# Reading a minibinder interface, swap by swap

The target is a PRELI/MSF1 domain-containing protein from Bdelloidea.

Target sequence: MFLSEFLISTFIFVYVSFDSHDWATVVTAALNKYPNPVSPSVIGCDVVDRTLQPSGVIQSHRLLLANWGIAPALNKIFNMSELGYASEHSTIDARRRVMTARTRNLTLNRFINIEERLEYTQHPTDSTKTLLKQEATINVENVPLTSYVETLVAKTLNTNATKGRLAMEWVIKRMRTVPTADATENLAL

Starting minibinder: MKLTPKEAEEKRLRKLIEQMKALSKVVKKYTNSKDKDIRRVARIQYDNAEFMIFVLKVFLAAV

Modelled complex:
């Protein structure tokens, strides 16, 4: 019997339409998403590599430092801080109007493996709109109550994804507004 | 006055570039802030804005 208790994969799939934002605006916001006050869990961002291919495709590799927010009890069990590292690889293809971002946790990857893939495309019938396809795979291994842990992780990812989409709207609003000194000081939080 | 789809896209891209330049200029003032948290955030935001200006110029060339 194949059971989820040893090697469990959960697949989360979300389509979102940005009805008021064209592809270039959404991609600009996605690249400037962190840090933001709506989803403050990402507190550090280091660029490892960026390349421009001859085709015009732009590739980036970033390391993100974040407070996971995944079940604080798991942090206590593993005697680890709430902060974790993730690796993000992204590509931007302006000719095809496709941006992808693939993020994997580095911290705790012997127990919890999360891979998230975001794909931003121009809406097929309306160039003033953008589609987001969001996929996540969750594998939980080598822990007791694997299904329960997977459920907690999935709930946290769904909450964070919702906050992430709200953060996109905040970033777009900021991009369209000329920052004042007060607004700039608020960017630190 | 009537813009073609190509001309409309060029106008949107140029506007995004101007928005990113404005953000870059503002956050640059804080990249050497005495407050370490403000300094760290400002340097991230500055690097991101400058990179995005480059990316948008690549997009503009592809229109």
């Amino acid at each position: 019997m194949f059971l989820s208790e040893f090697l469990i994969s959960t697949f989360i799939f979300v389509y979102v339409s940005f009805d008021s934002h064209d592809w270039a605006t959404v991609v600009t916001a996605a690249l400037n998403k962190y840090p933001n006050p709506v989803s403050p869990s990402v507190i550090g961002c280091d660029v490892v590599d960026r390349t421009l291919q001859p085709s015009g495709v732009i590739q980036s590799h970033r390391l993100l430092l974040a407070n996971w927010g995944i079940a604080p009890a798991l942090n206590k069990i593993f005697n680890m801080s709430e902060l974790g590292y993730a690796s993000e690889h992204s590509t931007i293809d302006a000719r095809r109007r496709v941006m992808t971002a693939r993020t994997r946790n580095l911290t705790l990857n012997r127990f919890i493996n999360i891979e998230e893939r975001l794909e931003y495309t121009q809406h097929p019938t309306d160039s003033t709109k953008t589609l987001l396809k969001q996929e996540a795979t969750i594998n939980v291994e080598n822990v007791p109550l694997t299904s329960y842990v997977e459920t907690l992780v999935a709930k946290t990812l769904n909450t964070n994804a919702t906050k992430g989409r709200l953060a996109m709207e905040w970033v777009i609003k900021r991009m369209r507004t000329v920052p004042t000194a007060d607004a700039t000081e608020n960017l630190a939080l | 006055m009537k813009l073609t789809p190509k001309e409309a896209e060029e106008k949107r891209l140029r506007k995004l570039i101007e928005q990113m330049k404005a953000l870059s200029k503002v956050v640059k003032k804080y990249t050497n802030s005495k407050d370490k948290d403000i300094r760290r955030v400002a340097r991230i935001q500055y690097d991101n804005a400058e990179f995005m200006i480059f990316v948008l110029k690549v997009f503009l060339a592809a229109v």

None of these binders was made or assayed, so every structure and outcome is a prediction.

## 1. L56A

Q: In the starting design, our first parent, L56 on helix 2 only grazes target T28. Should L56A go into the affinity-maturation round?

A: No; it is predicted to undermine binding. The variant cannot be placed reliably on the target, so its contacts offer no explanation. L56 stays.

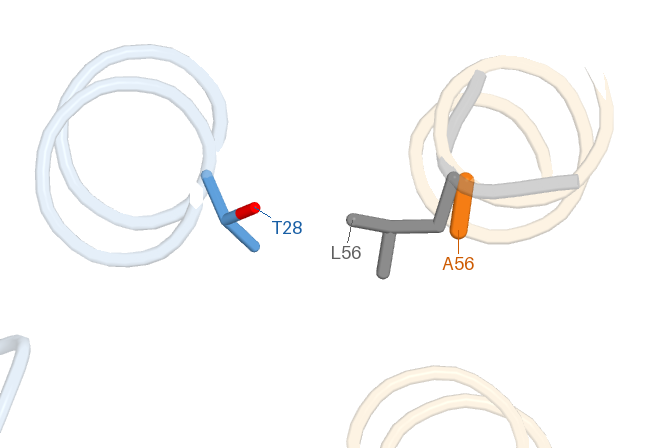
L56A beside target T28, with the old side chain gray, the new one orange and target residues blue. Dashes in these pictures mark polar contacts in a single prediction; some don't hold up in repeat predictions, and the text doesn't count them.

## 2. Q45F

Q: Binder Q45, on helix 2, rests against target L187. Would you expect Q45F to help the binder engage?

A: No, the prediction is that it hinders engagement. No dependable binding pose emerges. An aromatic ring may be too bulky or too nonpolar to replace the amide, and Q45 remains.

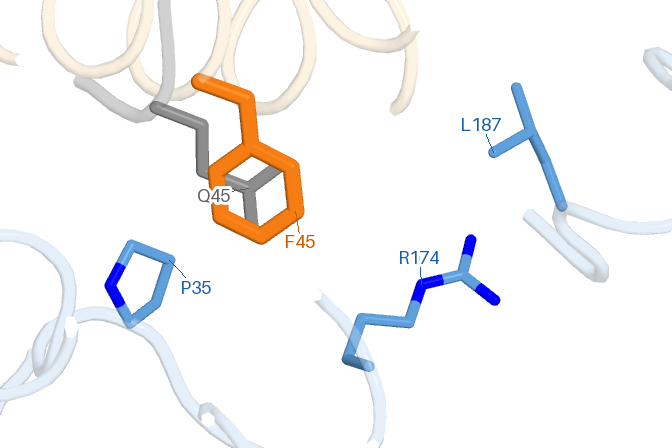
Q45F with target P35, R174 and L187.

## 3. D37K

Q: Binder D37, on helix 2, has no consistent contact with the target. Does the D37K variant bind more tightly than the parent?

A: Yes, more tightly in the model. K37 lies against target L189, while binder Y30 gains target A183 and binder M52 gains target V27. Lysine's long hydrocarbon stem probably reaches a leucine that aspartate cannot, though the charge reversal may also matter. D37K joins the parent.

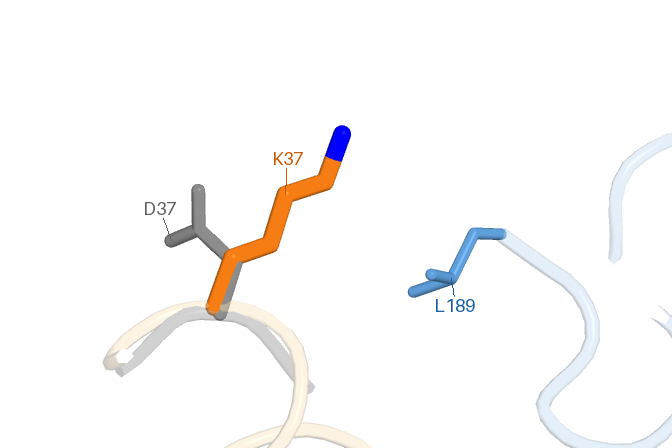
D37K beside target L189.

## 4. Q45L

Q: In this parent, Q45 hydrogen-bonds to target R174 and the backbone of target L187, and also leans on L187. What is the effect of Q45L on binding?

A: Strongly negative, by prediction, with no trustworthy pose to inspect. Leucine is close to glutamine in size, but its side chain cannot hydrogen-bond, which suggests that polarity matters here. Q45 is kept.

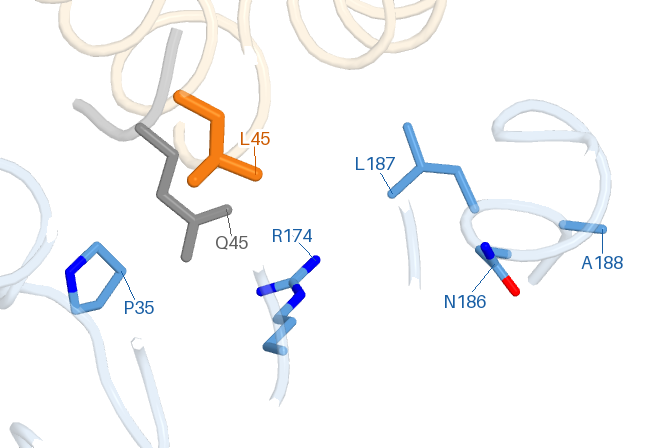
Q45L among target P35, R174, N186, L187 and A188.

## 5. A49I

Q: Binder A49, on helix 2, hydrogen-bonds through its backbone to target N32. Suppose A49I were present. Would this become a poorer binder?

A: Yes, a poorer one is predicted. I49 merely brushes target N32 and R174. Some contacts appear elsewhere, but binder L16, Q19 and M20 lose target A24, M175 and T28, respectively. The branched side chain may crowd the site and shift helix 1. A49 stays.

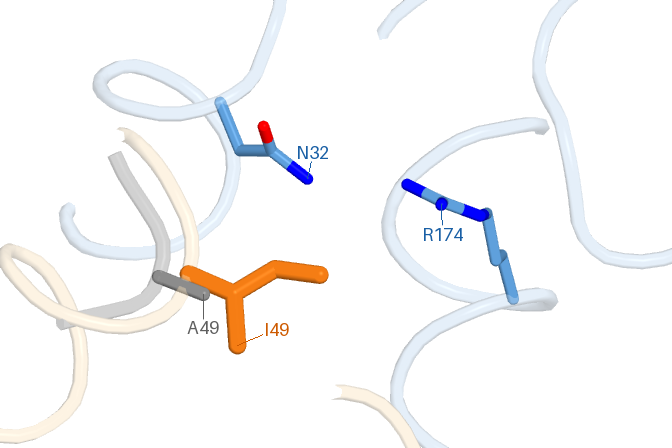
A49I with target N32 and R174.

## 6. L56N

Q: Binder L56 still makes only glancing contact with target T28. What verdict describes the binding consequence of L56N?

A: Improvement, as computed. N56 hydrogen-bonds to target T28, and binder F59 picks up target A24. Since alanine fared worse here, the benefit likely comes from giving the threonine hydroxyl a partner rather than simply removing leucine. L56N is carried forward.

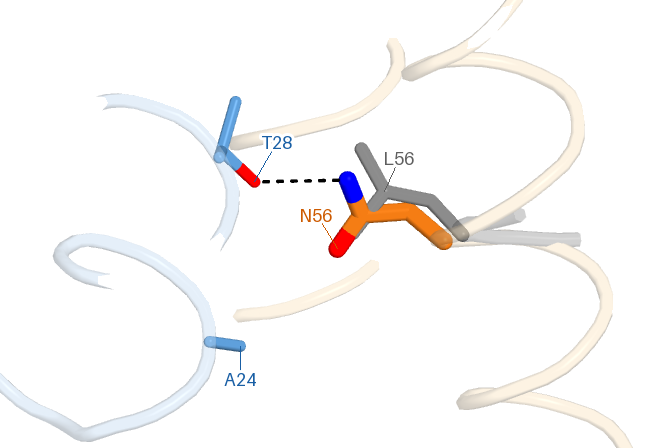
L56N with target A24 and T28.

## 7. F59V

Q: Near the end of helix 2, binder F59 covers target W23, A24, V27, I92 and A94. Should F59V go into the affinity-maturation round?

A: Optional; predicted binding seems unaffected. V59 keeps only W23 and A94, but binder V55 now meets target I92 and binder A62 meets target A94. These neighbours may make up for the missing ring on this hydrophobic patch. The parent retains F59.

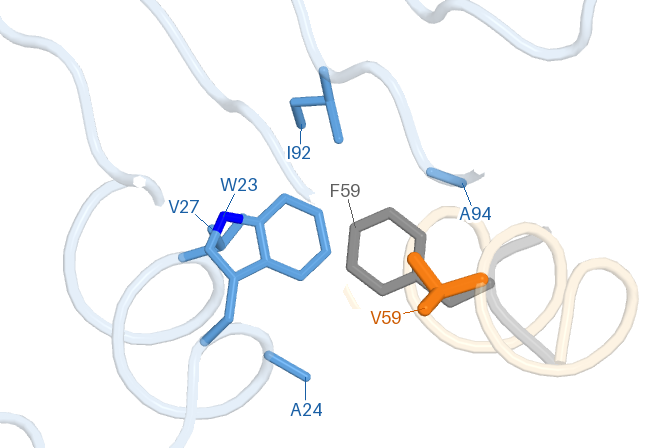
F59V among target W23, A24, V27, I92 and A94.

## 8. F54I

Q: Binder F54, on helix 2, sits against L52 on a target strand. Would you expect F54I to help engagement?

A: No, it is expected to hinder it. I54 finds no lasting contact. Binder I44 loses target P35, and binder N48 trades target N32 and the Y34 backbone for a hydrogen bond to target R50. Isoleucine may be too short to reach the strand, letting the helix settle differently. F54 remains.

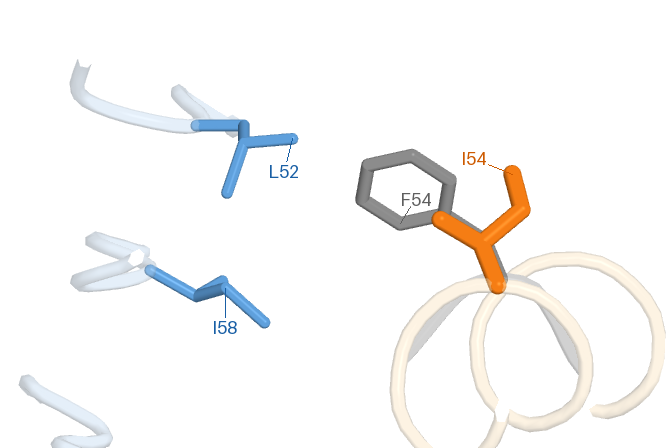
F54I with target L52 and I58.

## 9. R12A

Q: On helix 1, binder R12 forms a salt bridge with D22 in a target loop. Does the R12A variant bind more tightly than the parent?

A: No, less tightly, according to the prediction. A12 has no regular partner, although binder L23 and Y30 gain target P179 and T184, respectively. A methyl group offers neither reach nor polarity, so losing the link to D22 is the likely cost. R12 stays.

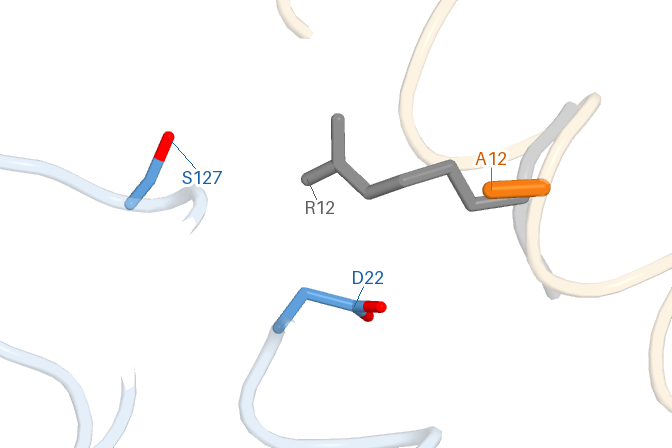
R12A with target D22 and S127.

## 10. M1H and F59I

Q: Binder M1, in the terminal loop, has no stable target contact, while F59 covers target W23, A24, V27, I92 and A94. What is the effect of M1H and F59I together?

A: Positive, in the model. H1 likewise has no settled partner. I59 touches W23 and A94, and binder V55 and A62 gain target I92 and A94, respectively. Valine gave the same pattern without a benefit, so the contacts do not explain the gain. Neither swap can be credited alone, and both enter the parent.

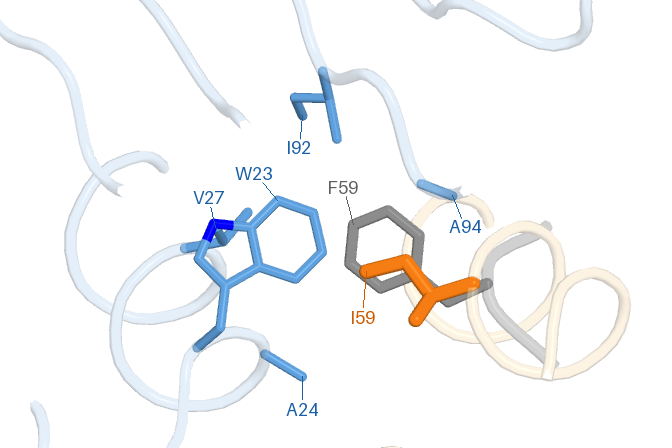
F59I among target W23, A24, V27, I92 and A94.

## 11. M52S

Q: Binder M52, on helix 2, lies across V27, T28 and L31 of a target helix. With M52S present, would this become a poorer binder?

A: No, it is predicted to be a far better one. S52 keeps L31 and hydrogen-bonds to target N32. Binder N48 and V55 also reach L31, and the backbone of binder A49 bonds to N32. The small serine plausibly lets the helices draw closer while its hydroxyl satisfies the asparagine. This variant becomes the parent.

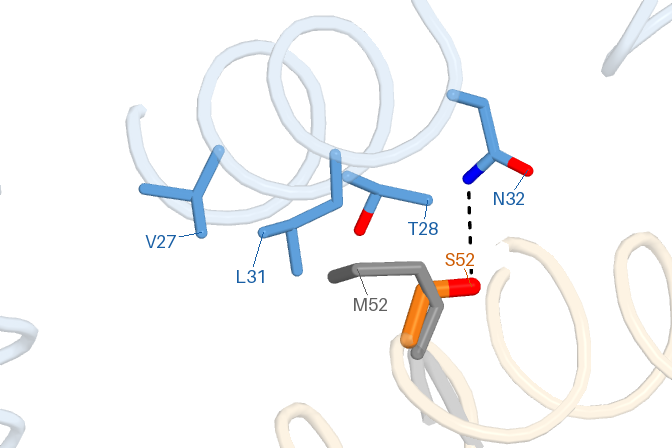
M52S with target V27, T28, L31 and N32.

## 12. Q45K

Q: Binder Q45 hydrogen-bonds to target R174 and rests on target L187. How would you sum up the binding consequence of Q45K?

A: Essentially none is predicted. K45 contacts target N186 and L187, and binder L23 gains N186, but the bond to R174 goes, as does that between binder A49 and target N32. Being flexible and polar-tipped, lysine may fit where leucine and phenylalanine did not. Q45 is retained.

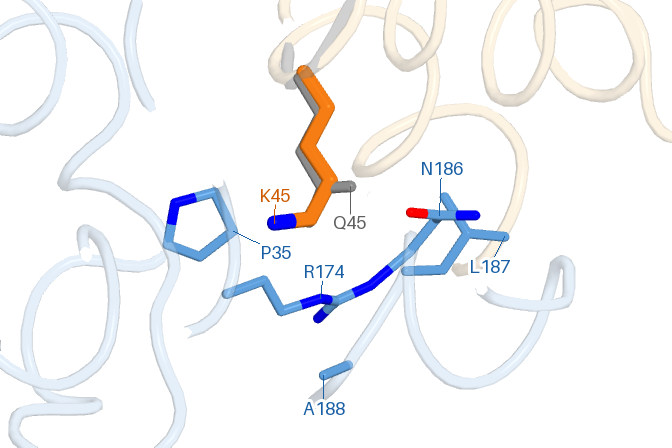
Q45K among target P35, R174, N186, L187 and A188.

## 13. E18K

Q: Binder E18, on helix 1, makes no sustained target contact. Does E18K belong in the affinity-maturation round?

A: It is optional; computed binding is about the same. K18 is also unengaged, and binder F54 loses target L52 at no evident cost. Position 18 is probably too far from the target for its charge to matter. E18 stays.

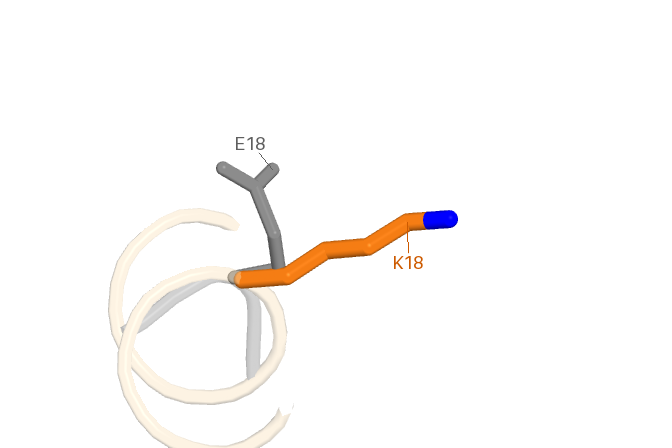
E18K, with no target residue near enough to draw.

## 14. R12Y

Q: In the current parent, R12 only skims target D22, S127 and T128. Would you expect R12Y to help engagement?

A: No, modelled engagement seems unaffected. Y12 leans on D22 and hydrogen-bonds to both it and target T25. Given the decline with alanine, a long side chain with a polar tip may be enough, charged or not. The parent keeps R12.

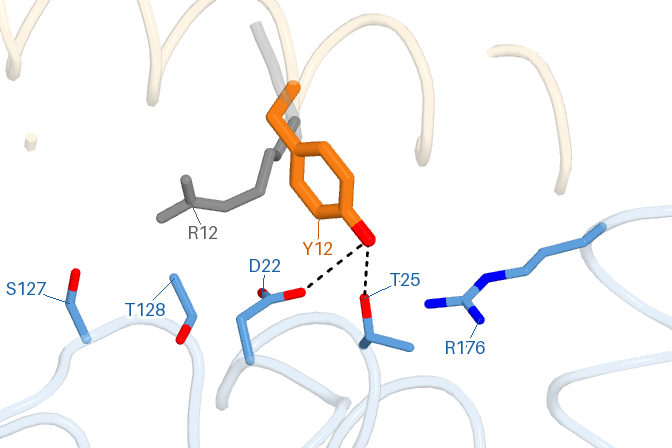
R12Y among target D22, T25, S127, T128 and R176.

## 15. I38L

Q: Binder I38, early in helix 2, nestles against target L187. Does the I38L variant bind more tightly than the parent?

A: No, about as tightly, by prediction. L38 touches the same leucine, suggesting that this hydrophobic contact tolerates either branching pattern. I38 remains.

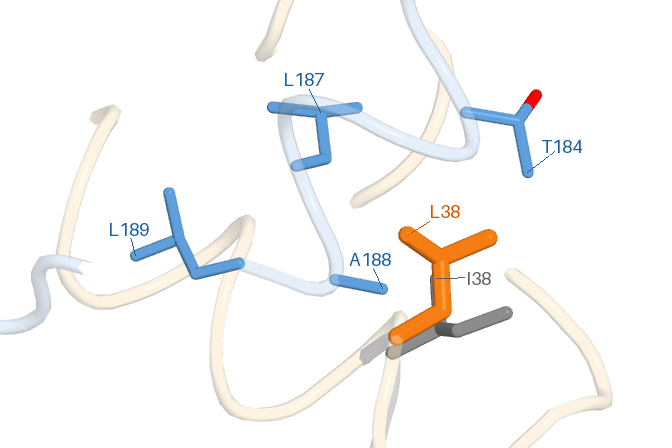
I38L with target T184, L187, A188 and L189.

## What this target wants from a binder

The best design overall is variant 11, which carries M1H, D37K, M52S, L56N and F59I. Its modelled interface is confident, and it is predicted to bind far better than the start.

Final sequence: HKLTPKEAEEKRLRKLIEQMKALSKVVKKYTNSKDKKIRRVARIQYDNAEFSIFVNKVILAAV

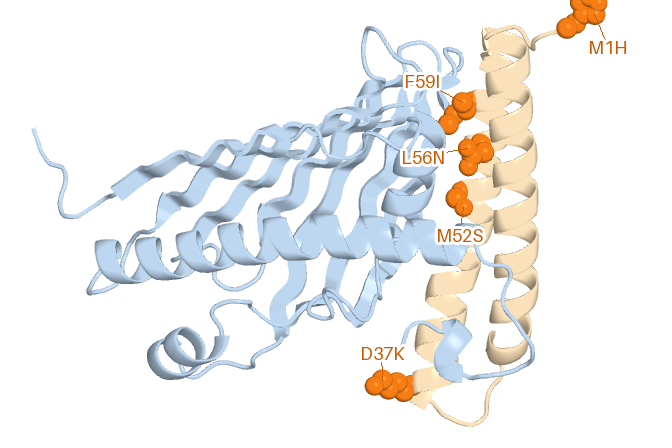
The final complex, with the target pale blue, the binder pale orange and side chains that differ from the start as orange spheres.

The predictions favor polar side chains along the middle of binder helix 2: a small serine at 52 for target N32, asparagine at 56 for target T28, and glutamine at 45 for target R174, with lysine tolerated there. Binder N48 bonds to the target Y34 backbone, and binder D47 pairs with target R50.

Around these they favor hydrophobic packing. Binder F51, F54 and V55 gather on target I58, with the ring at 54 also reaching target L52. Position 59 meets target W23 and A94, and a branched aliphatic residue suffices. Either isoleucine or leucine at 38 suits target L187. Lysine is preferred to aspartate at 37, although its contact with target L189 does not persist in the final model.

On helix 1, binder L16 and M20 cover target T28, binder V27 and Y30 meet target L187, and binder E9 pairs with target R97, though none of these was varied. Position 12 does better with a long, polar-tipped side chain.

The predictions argue against leucine or phenylalanine at 45, isoleucine at 49 or 54, and trimming 12 or 56 to alanine.